# Side-chain swaps in a minibinder against EspC

The target is the excreted virulence factor EspC (type VII ESX) from Micromonosporaceae.

Target sequence: MPDIEVDVATVRRLQAAAAEAAAGLGGLHTAIAGAAEVPPGAFGHLPFASDILRDKYAEQVRGGMEMFRAGQDAFDRVGTSLGATADSYERNEQQIDAGFTAIRSGLGR

Starting binder sequence: SDAEIFKRELREIIRYLNENGLTDYSDEEIEELLEEMAEDLESPFNPFVRAVFGYIREAREKGKSMEVIALVILATILIWKRLKA

Computed backbone of the complex, before any changes:
């Protein structure tokens, strides 16, 4: 098992997965938008009933599009946070290595 | 049927989410969710579940990792629950 606390590569892989997930939600947003452009033939022509069904359909499409966009944004933010975490780990490793080098130099005198 | 294929795929994905600590659905909760979402699969009045099924099929065909698929599906389950509220 790799050491999770030191494994920057794993954090970078999760960052990439979050970016791919954001793209997937973007694709879902596009698919729903496409469905809005071609109403299904199942609405029928009954007065009032067809209007109610059409309004419910439009409501579901709009709600889904908004939420897919929000999910896309959430994964983008997760990706940014994971990138910042990986960057921070890399800086801390460099700082720790520099500290050890300084200590060793002092002791090796 | 599409409904049975969808339920099979979704069950596998939710179990993956449970195994990785991202969700904690009981088997009973999983089956309830599968049935509820599958009822909407062919709905002419709600294209959400059909779109989710399309995503799963395309992602599998393109060889996306279970990690990516599971993250998208987690989000879509949360979204679907919000739309039903």
């Amino acid at each position: 098992m790799p050491d999770i606390e030191v494994d920057v590569a794993t954090v970078r892989r999760l960052q990439a997965a979050a970016a791919e997930a954001a793209a997937g939600l973007g694709g879902l947003h596009t698919a729903i938008a496409g469905a809005a452009e071609v109403p299904p033939g199942a609405f029928g022509h009954l007065p009032f009933a067809s209007d109610i069904l059409r309004d419910k359909y439009a409501e579901q499409v709009r709600g889904g599009m908004e939420m897919f966009r929000a999910g896309q944004d959430a994964f983008d933010r997760v990706g940014t946070s994971l990138g910042a975490t990986a960057d921070s780990y890399e800086r801390n490793e460099q700082q720790i290595d520099a500290g050890f080098t300084a200590i060793r130099s002092g002791l090796g005198r | 049927s599409d409904a049975e294929i969808f339920k099979r795929e979704l069950r596998e994905i939710i179990r993956y989410l449970n195994e990785n600590g991202l969700t904690d659905y009981s088997d009973e909760e999983i089956e309830e969710l599968l049935e509820e979402m599958a009822e909407d699969l062919e709905s002419p009045f709600n294209p959400f579940v059909r779109a989710v099924f399309g995503y799963i099929r395309e992602a599998r065909e393109k060889g996306k990792s279970m990690e990516v698929i599971a993250l998208v599906i987690l989000a879509t389950i949360l979204i679907w629950k919000r739309l039903k509220a």

Nothing here is measured: every structure and every effect on binding is a prediction.

## Step 1

Following the swap of binder Phe45 to Pro, the complex shows far weaker predicted binding. Phe45 sits in the loop before helix 3 and lays its ring against target Phe43 and Leu53. With proline there, the binder cannot be placed reliably. Proline removes the aromatic surface and restricts the backbone, and either could be responsible. Phe45 stays.

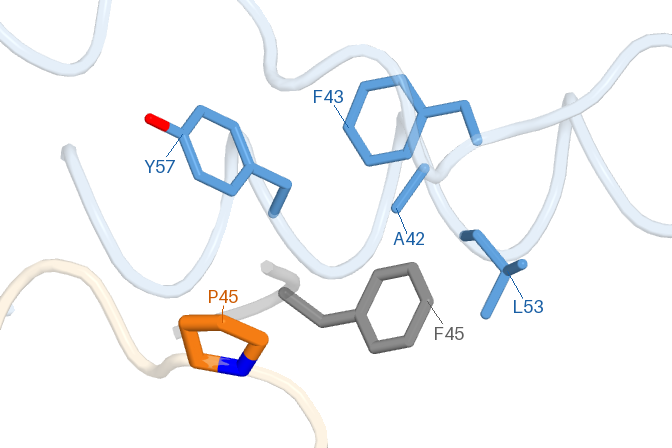
Binder Phe45 to Pro, laid onto the parent's pose, with the old side chain in gray, the new one in orange and target Ala42, Phe43, Leu53 and Tyr57 in blue. The close-ups each come from a single predicted structure, whose polar contacts are dashed; the discussion ignores those that don't recur across predictions.

## Step 2

Introduced into the parent sequence, Ala51 to Ser, Leu71 to Ile and Leu83 to Ala produce a large loss in predicted binding. In the parent, Ala51 on helix 3 meets target Ile32. On helix 4, Leu71 lies against target Ala17, Ala21 and Phe75, and Leu83 against target Gly63 and Met67.

The swaps add polarity, move a branch point and shorten a side chain, all at nonpolar contacts. The variant has no dependable pose, so their effects cannot be separated, and none is kept.

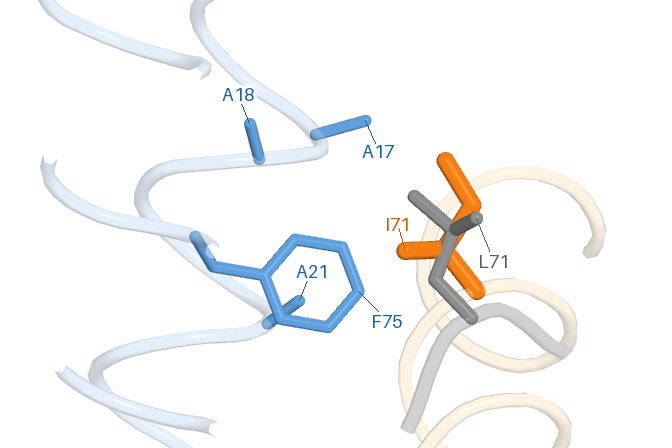
Binder Leu71 to Ile, with target Ala17, Ala18, Ala21 and Phe75.

## Step 3

Against the target, Glu67 to Asp makes for a worse predicted binder. Glu67, on binder helix 4, forms a salt bridge with target Arg13, whereas aspartate holds no lasting contact with the target. The charge is the same, so the likely trouble is reach: one methylene shorter, the side chain gives up its contact and makes no other. Glu67 is retained.

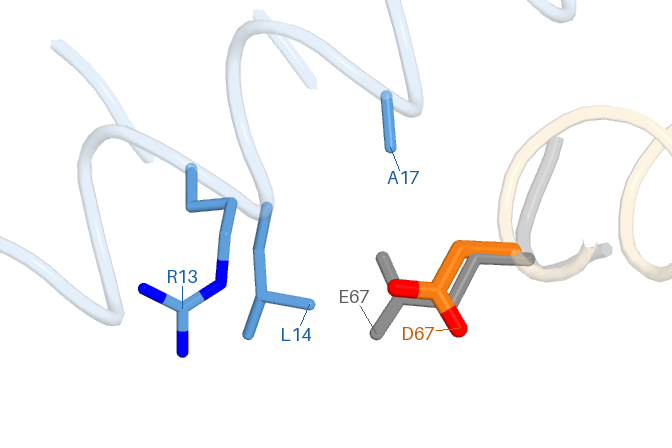
Binder Glu67 to Asp, with target Arg13, Leu14 and Ala17.

## Step 4

The binder is altered by Lys64 to Arg, and its predicted grip loosens. From the loop before helix 4, Lys64 forms a salt bridge with target Glu20. Arginine keeps the charge, but its broad guanidinium group may suit this spot less well than a compact amine. That is a guess, because the variant's placement is uncertain. Lysine stays.

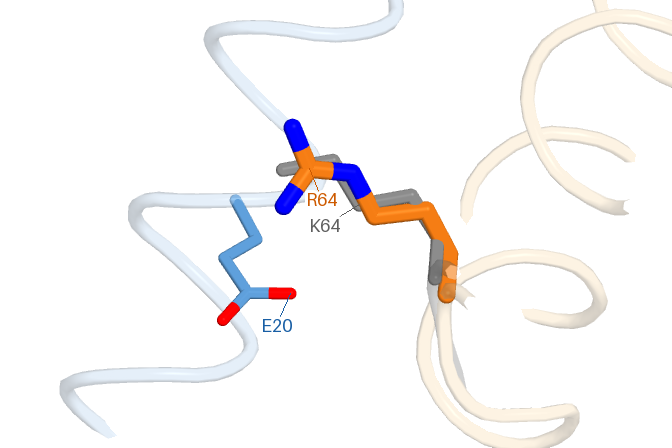
Binder Lys64 to Arg, with target Glu20.

## Step 5

The effect of Ala51 to Phe with Glu67 to Ser is a sharp drop in predicted target engagement. Binder Ala51 already touches target Ile32, so a phenyl ring may be too bulky there, and serine cannot reproduce the salt bridge from binder Glu67 to target Arg13. No trustworthy complex emerges to test either idea, and the parent sequence stands.

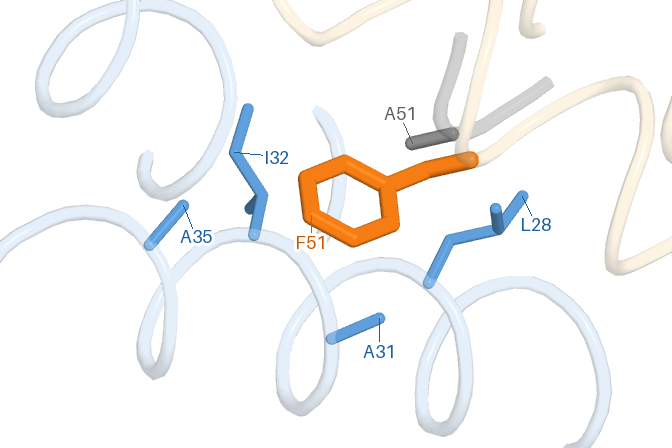
Binder Ala51 to Phe, with target Leu28, Ala31, Ile32 and Ala35.

## Step 6

If the binder acquires Pro47 to Leu, Leu71 to Val and Ile79 to Asn, the complex is expected to be far less stable. Pro47, early in helix 3, nestles among target Ile32, Ala35, Tyr57 and Val61. On helix 4, Leu71 reaches target Phe75, and Ile79 covers target Met67 and Phe68.

The variant finds no convincing pose. Losing proline's compact ring, shortening the leucine and putting an amide against a greasy patch could each contribute. All three swaps are dropped.

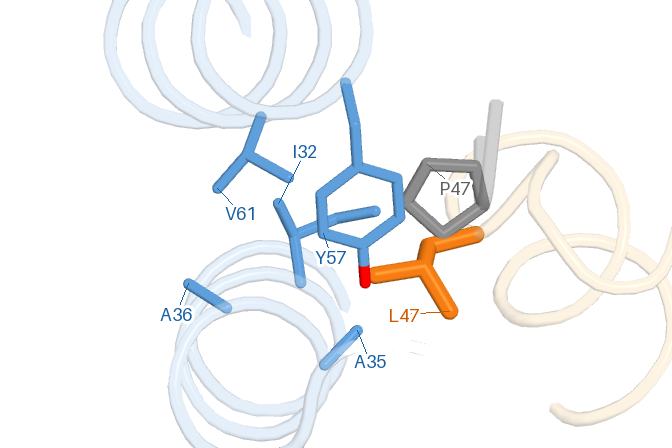
Binder Pro47 to Leu, laid onto the parent's pose, with target Ile32, Ala35, Ala36, Tyr57 and Val61.

## Step 7

Following Glu58 to Ser, the complex shows improved predicted binding. This position is on binder helix 3, and neither side chain keeps in contact with the target, so the contacts do not explain the gain. Ser58 joins the parent sequence.

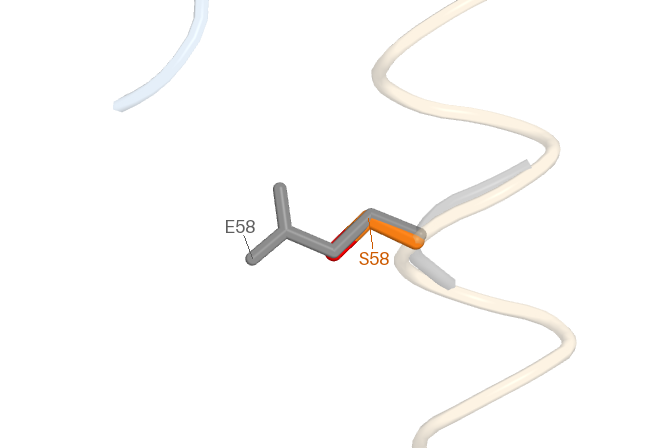
Binder Glu58 to Ser, with no target residue near enough to be drawn.

## Step 8

Introduced into the new parent sequence, Pro47 to Val, Glu67 to Gln and Val72 to Phe produce a large loss in computed binding. In the parent, Pro47 occupies its niche by target Tyr57, Glu67 pairs with target Arg13 and leans on target Ala17, and Val72 on helix 4 faces target Ala21.

The new contacts are unknown because the variant cannot be positioned with confidence. Valine may fit the proline's niche poorly, or phenylalanine may crowd the closely set helices. None of the swaps is carried forward.

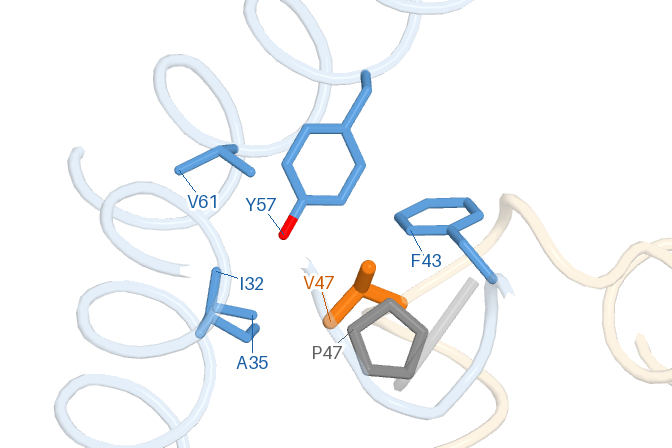
Binder Pro47 to Val, with target Ile32, Ala35, Phe43, Tyr57 and Val61.

## Step 9

Against the target, Phe48 to Gln, Ala51 to Gly and Val52 to Thr, all on helix 3, make for a worse predicted binder. Gln48 still rests on target Phe68, and Thr52 grazes target Leu28 just as valine does. Gly51 loses target Ile32 and only brushes target Leu28, while binder Pro47 slips away from target Ala35 and Val61.

This face of the helix probably has too little nonpolar bulk left to seat well, and glycine may also loosen the helix. The parent is unchanged.

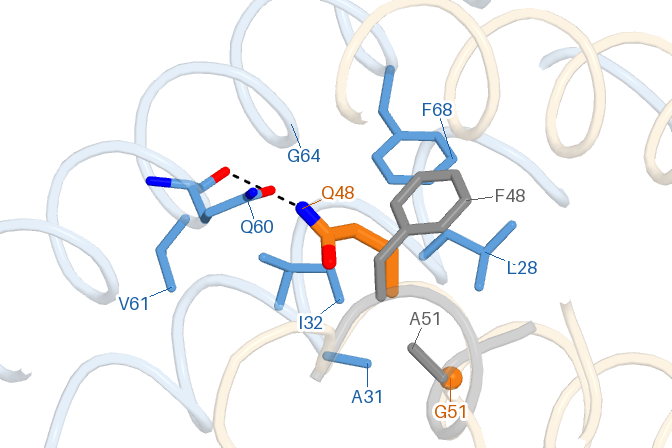
Binder Phe48 to Gln and Ala51 to Gly, with target residues including Leu28, Ile32, Val61 and Phe68.

## Step 10

The binder is altered by Val52 to Phe, Leu71 to Phe and Ile79 to Glu. Its modelled grip loosens greatly. Yet Phe52 now reaches target Met67 and Phe68, and Phe71 keeps the leucine's partners. Binder Phe48, Val72 and Thr76 also pick up target Gly64, Leu25 and Phe68, respectively.

On the other side, binder Pro47 loses target Val61, and Glu79 keeps target Met67 but lets go of target Phe68. A carboxylate on that nonpolar patch is a plausible cost, though the new rings may also strain the fit. Added contacts alone do not make a better design, and these swaps are discarded.

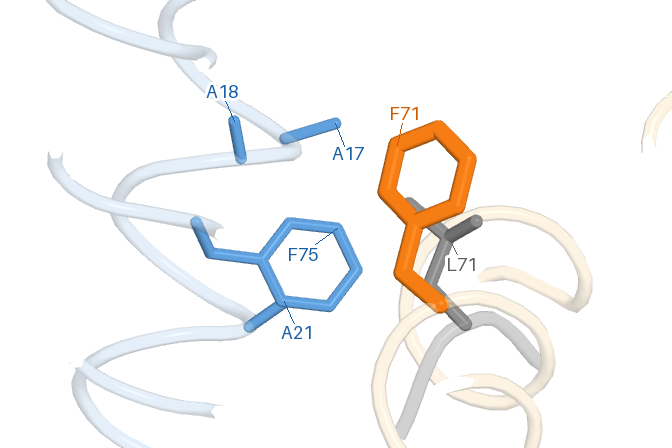
Binder Leu71 to Phe, with target Ala17, Ala18, Ala21 and Phe75.

## Step 11

With Phe45 to Met and Glu67 to Lys, predicted target engagement falls far below the parent's. Binder Met45 keeps target Phe43 and Leu53 and adds target Tyr57. Lys67 forfeits the salt bridge and merely skims target Leu14 and Ala17, and binder Leu71 comes off that same alanine.

A positive charge near target Arg13 may be repelled, and flexible methionine may be a poor substitute for a rigid ring. Neither swap is tested alone, and neither is kept.

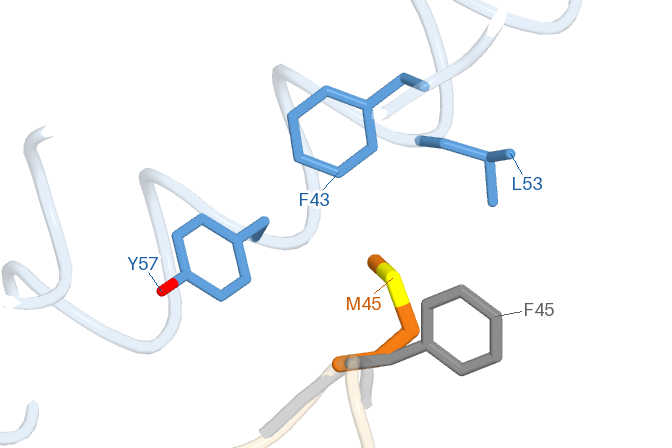
Binder Phe45 to Met, with target Phe43, Leu53 and Tyr57.

## Step 12

If the binder takes on Glu67 to Gln and Arg82 to Ala, the complex is expected to be less stable. Gln67 has no salt bridge to target Arg13 and only glancing contact with target Leu14 and Ala17. Near the end of helix 4, Ala82 still meets target Met67 as arginine does, and binder Thr76 gains target Phe68.

The visible loss is at position 67, but removing the arginine could matter too. The parent stays.

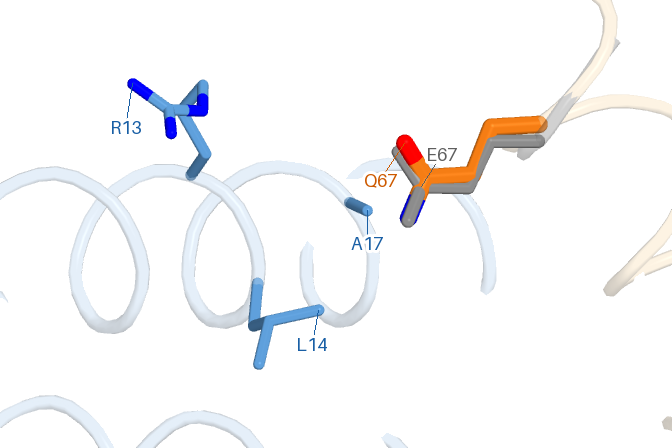
Binder Glu67 to Gln, with target Arg13, Leu14 and Ala17.

## Step 13

Following Phe48 to Lys and Thr76 to Val, the complex shows stronger predicted binding. Where binder Phe48 rests on target Phe68, Lys48 runs along target Ile32, Gly64 and Met67 and hydrogen-bonds to target Gln60. Lysine can do both because it carries an amine at the end of a hydrocarbon stem.

On helix 4, Thr76 only brushes target Leu25, Leu28 and Phe68. Valine, with a methyl in place of the hydroxyl, settles against that phenylalanine. Binder Val52 also gains target Phe68, and Val72 gains target Leu25, while binder Pro47, Ala51 and Ile79 lose target Ala35, Ile32 and Phe68, respectively. The hydrogen bond and repacking apparently outweigh those losses, and both swaps enter the parent sequence with the credit undivided.

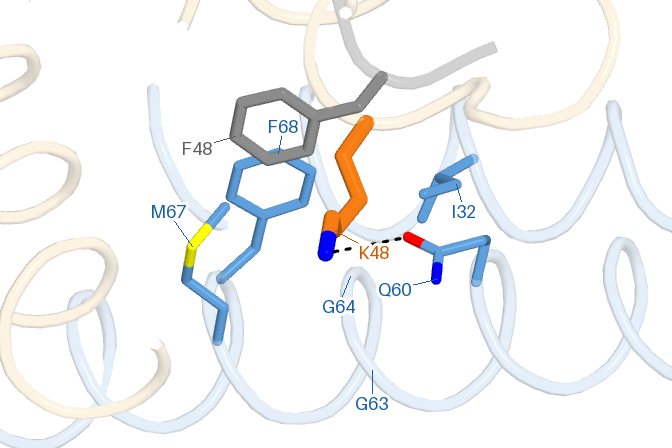
Binder Phe48 to Lys, with target Ile32, Gln60, Gly63, Gly64, Met67 and Phe68.

## Step 14

Introduced into this parent sequence, Ala51 to Val, Glu67 to Tyr and Val68 to Ile produce a gain in predicted binding. Binder Ala51 by now only grazes target Leu28 and Phe68, whereas Val51 fills in against target Ala31, Ile32 and Phe68. Binder Pro47 recovers target Ala35. On helix 4, Ile68 keeps valine's contact with target Glu20 and adds target Ala17. Tyr67 also lies on that alanine, without the salt bridge to target Arg13.

Fuller nonpolar packing seems to more than pay for the lost charge pair, although no single swap can be credited. All three are carried forward.

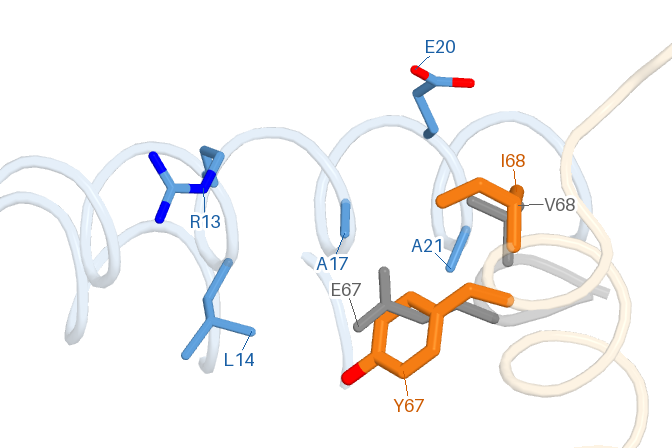
Binder Val68 to Ile and Glu67 to Tyr, with target Arg13, Leu14, Ala17, Glu20 and Ala21.

## Step 15

Against the target, Ser43 to Asn with Tyr67 to Gln makes for a binder of about the same predicted strength. Binder position 43, in a loop, has no persistent target contact with either side chain. Gln67 trades tyrosine's packing against target Ala17 for a light touch on target Leu14 and Ala17. This suggests that the ring contributes little here. The parent keeps Ser43 and Tyr67.

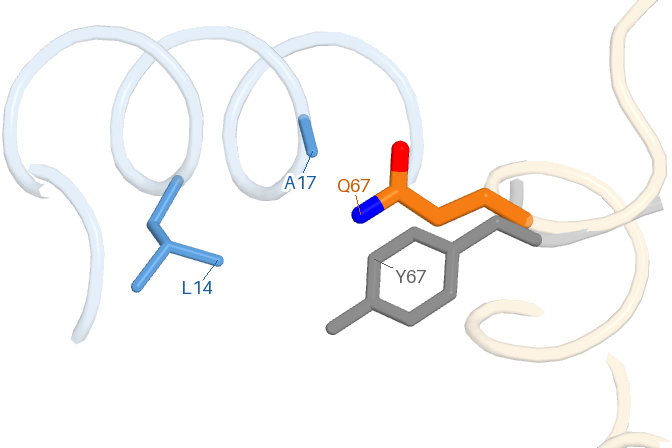
Binder Tyr67 to Gln, with target Leu14 and Ala17.

## Step 16

The binder is altered by Ser43 to Asn alone, and its predicted grip stays about as it was. Like serine, asparagine forms no lasting contact with the target. Binder Trp80 picks up target Met67, to no evident benefit, and the swap is not adopted.

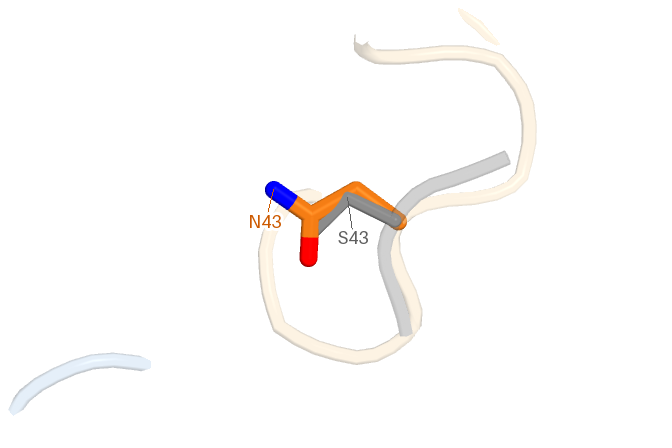
Binder Ser43 to Asn, with no target residue near enough to be drawn.

## What this target wants from a binder

The best design is the one from step 14, and its predicted binding is far better than that of the starting binder, with a confidently modelled interface. It carries Phe48 to Lys, Ala51 to Val, Glu58 to Ser, Glu67 to Tyr, Val68 to Ile and Thr76 to Val.

Final binder sequence: SDAEIFKRELREIIRYLNENGLTDYSDEEIEELLEEMAEDLESPFNPKVRVVFGYIRSAREKGKSMYIIALVILAVILIWKRLKA

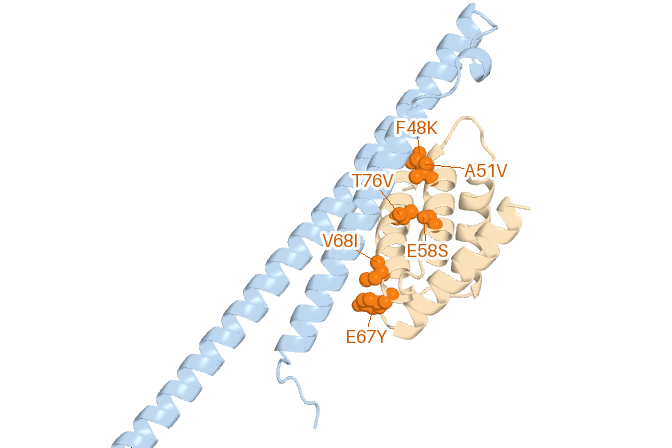
The whole final complex, with the target in pale blue, the binder in pale orange and the side chains that differ from the start as orange spheres.

The predictions favor a largely nonpolar face, built from binder helices 3 and 4, against the target's helices. At one end, aromatic Phe45 covers target Phe43 and Leu53, and compact Pro47 sits among target Ile32, Ala35, Tyr57 and Val61. In the middle, binder valines 51, 52 and 76 gather around target Phe68, and Tyr55 covers target Leu28. Along helix 4, aliphatic Ile68, Leu71, Val72 and Ala75 follow target Ala17, Ala21 and Leu25, while binder Ile79 and Leu83 meet target Met67.

The favored polar contacts come from two binder lysines, Lys48 to target Gln60 and Lys64 to target Glu20. Binder position 67 depends on its setting: glutamate does better than aspartate in the starting design, but in the repacked interface tyrosine and glutamine serve about equally without a salt bridge. Ser58 is favored for reasons the contacts do not show.

The clearest things to avoid in the binder, each tested alone, are proline at 45, arginine at 64 and aspartate at 67. Evidence from combined swaps is less certain, but it argues against replacing Pro47 or Leu71, against glycine, serine or phenylalanine at 51, against lysine at 67, and against polar or charged side chains at 79. Overall, the predictions favor modest, close-fitting nonpolar side chains in the core of the interface, with long polar ones where the target offers a partner.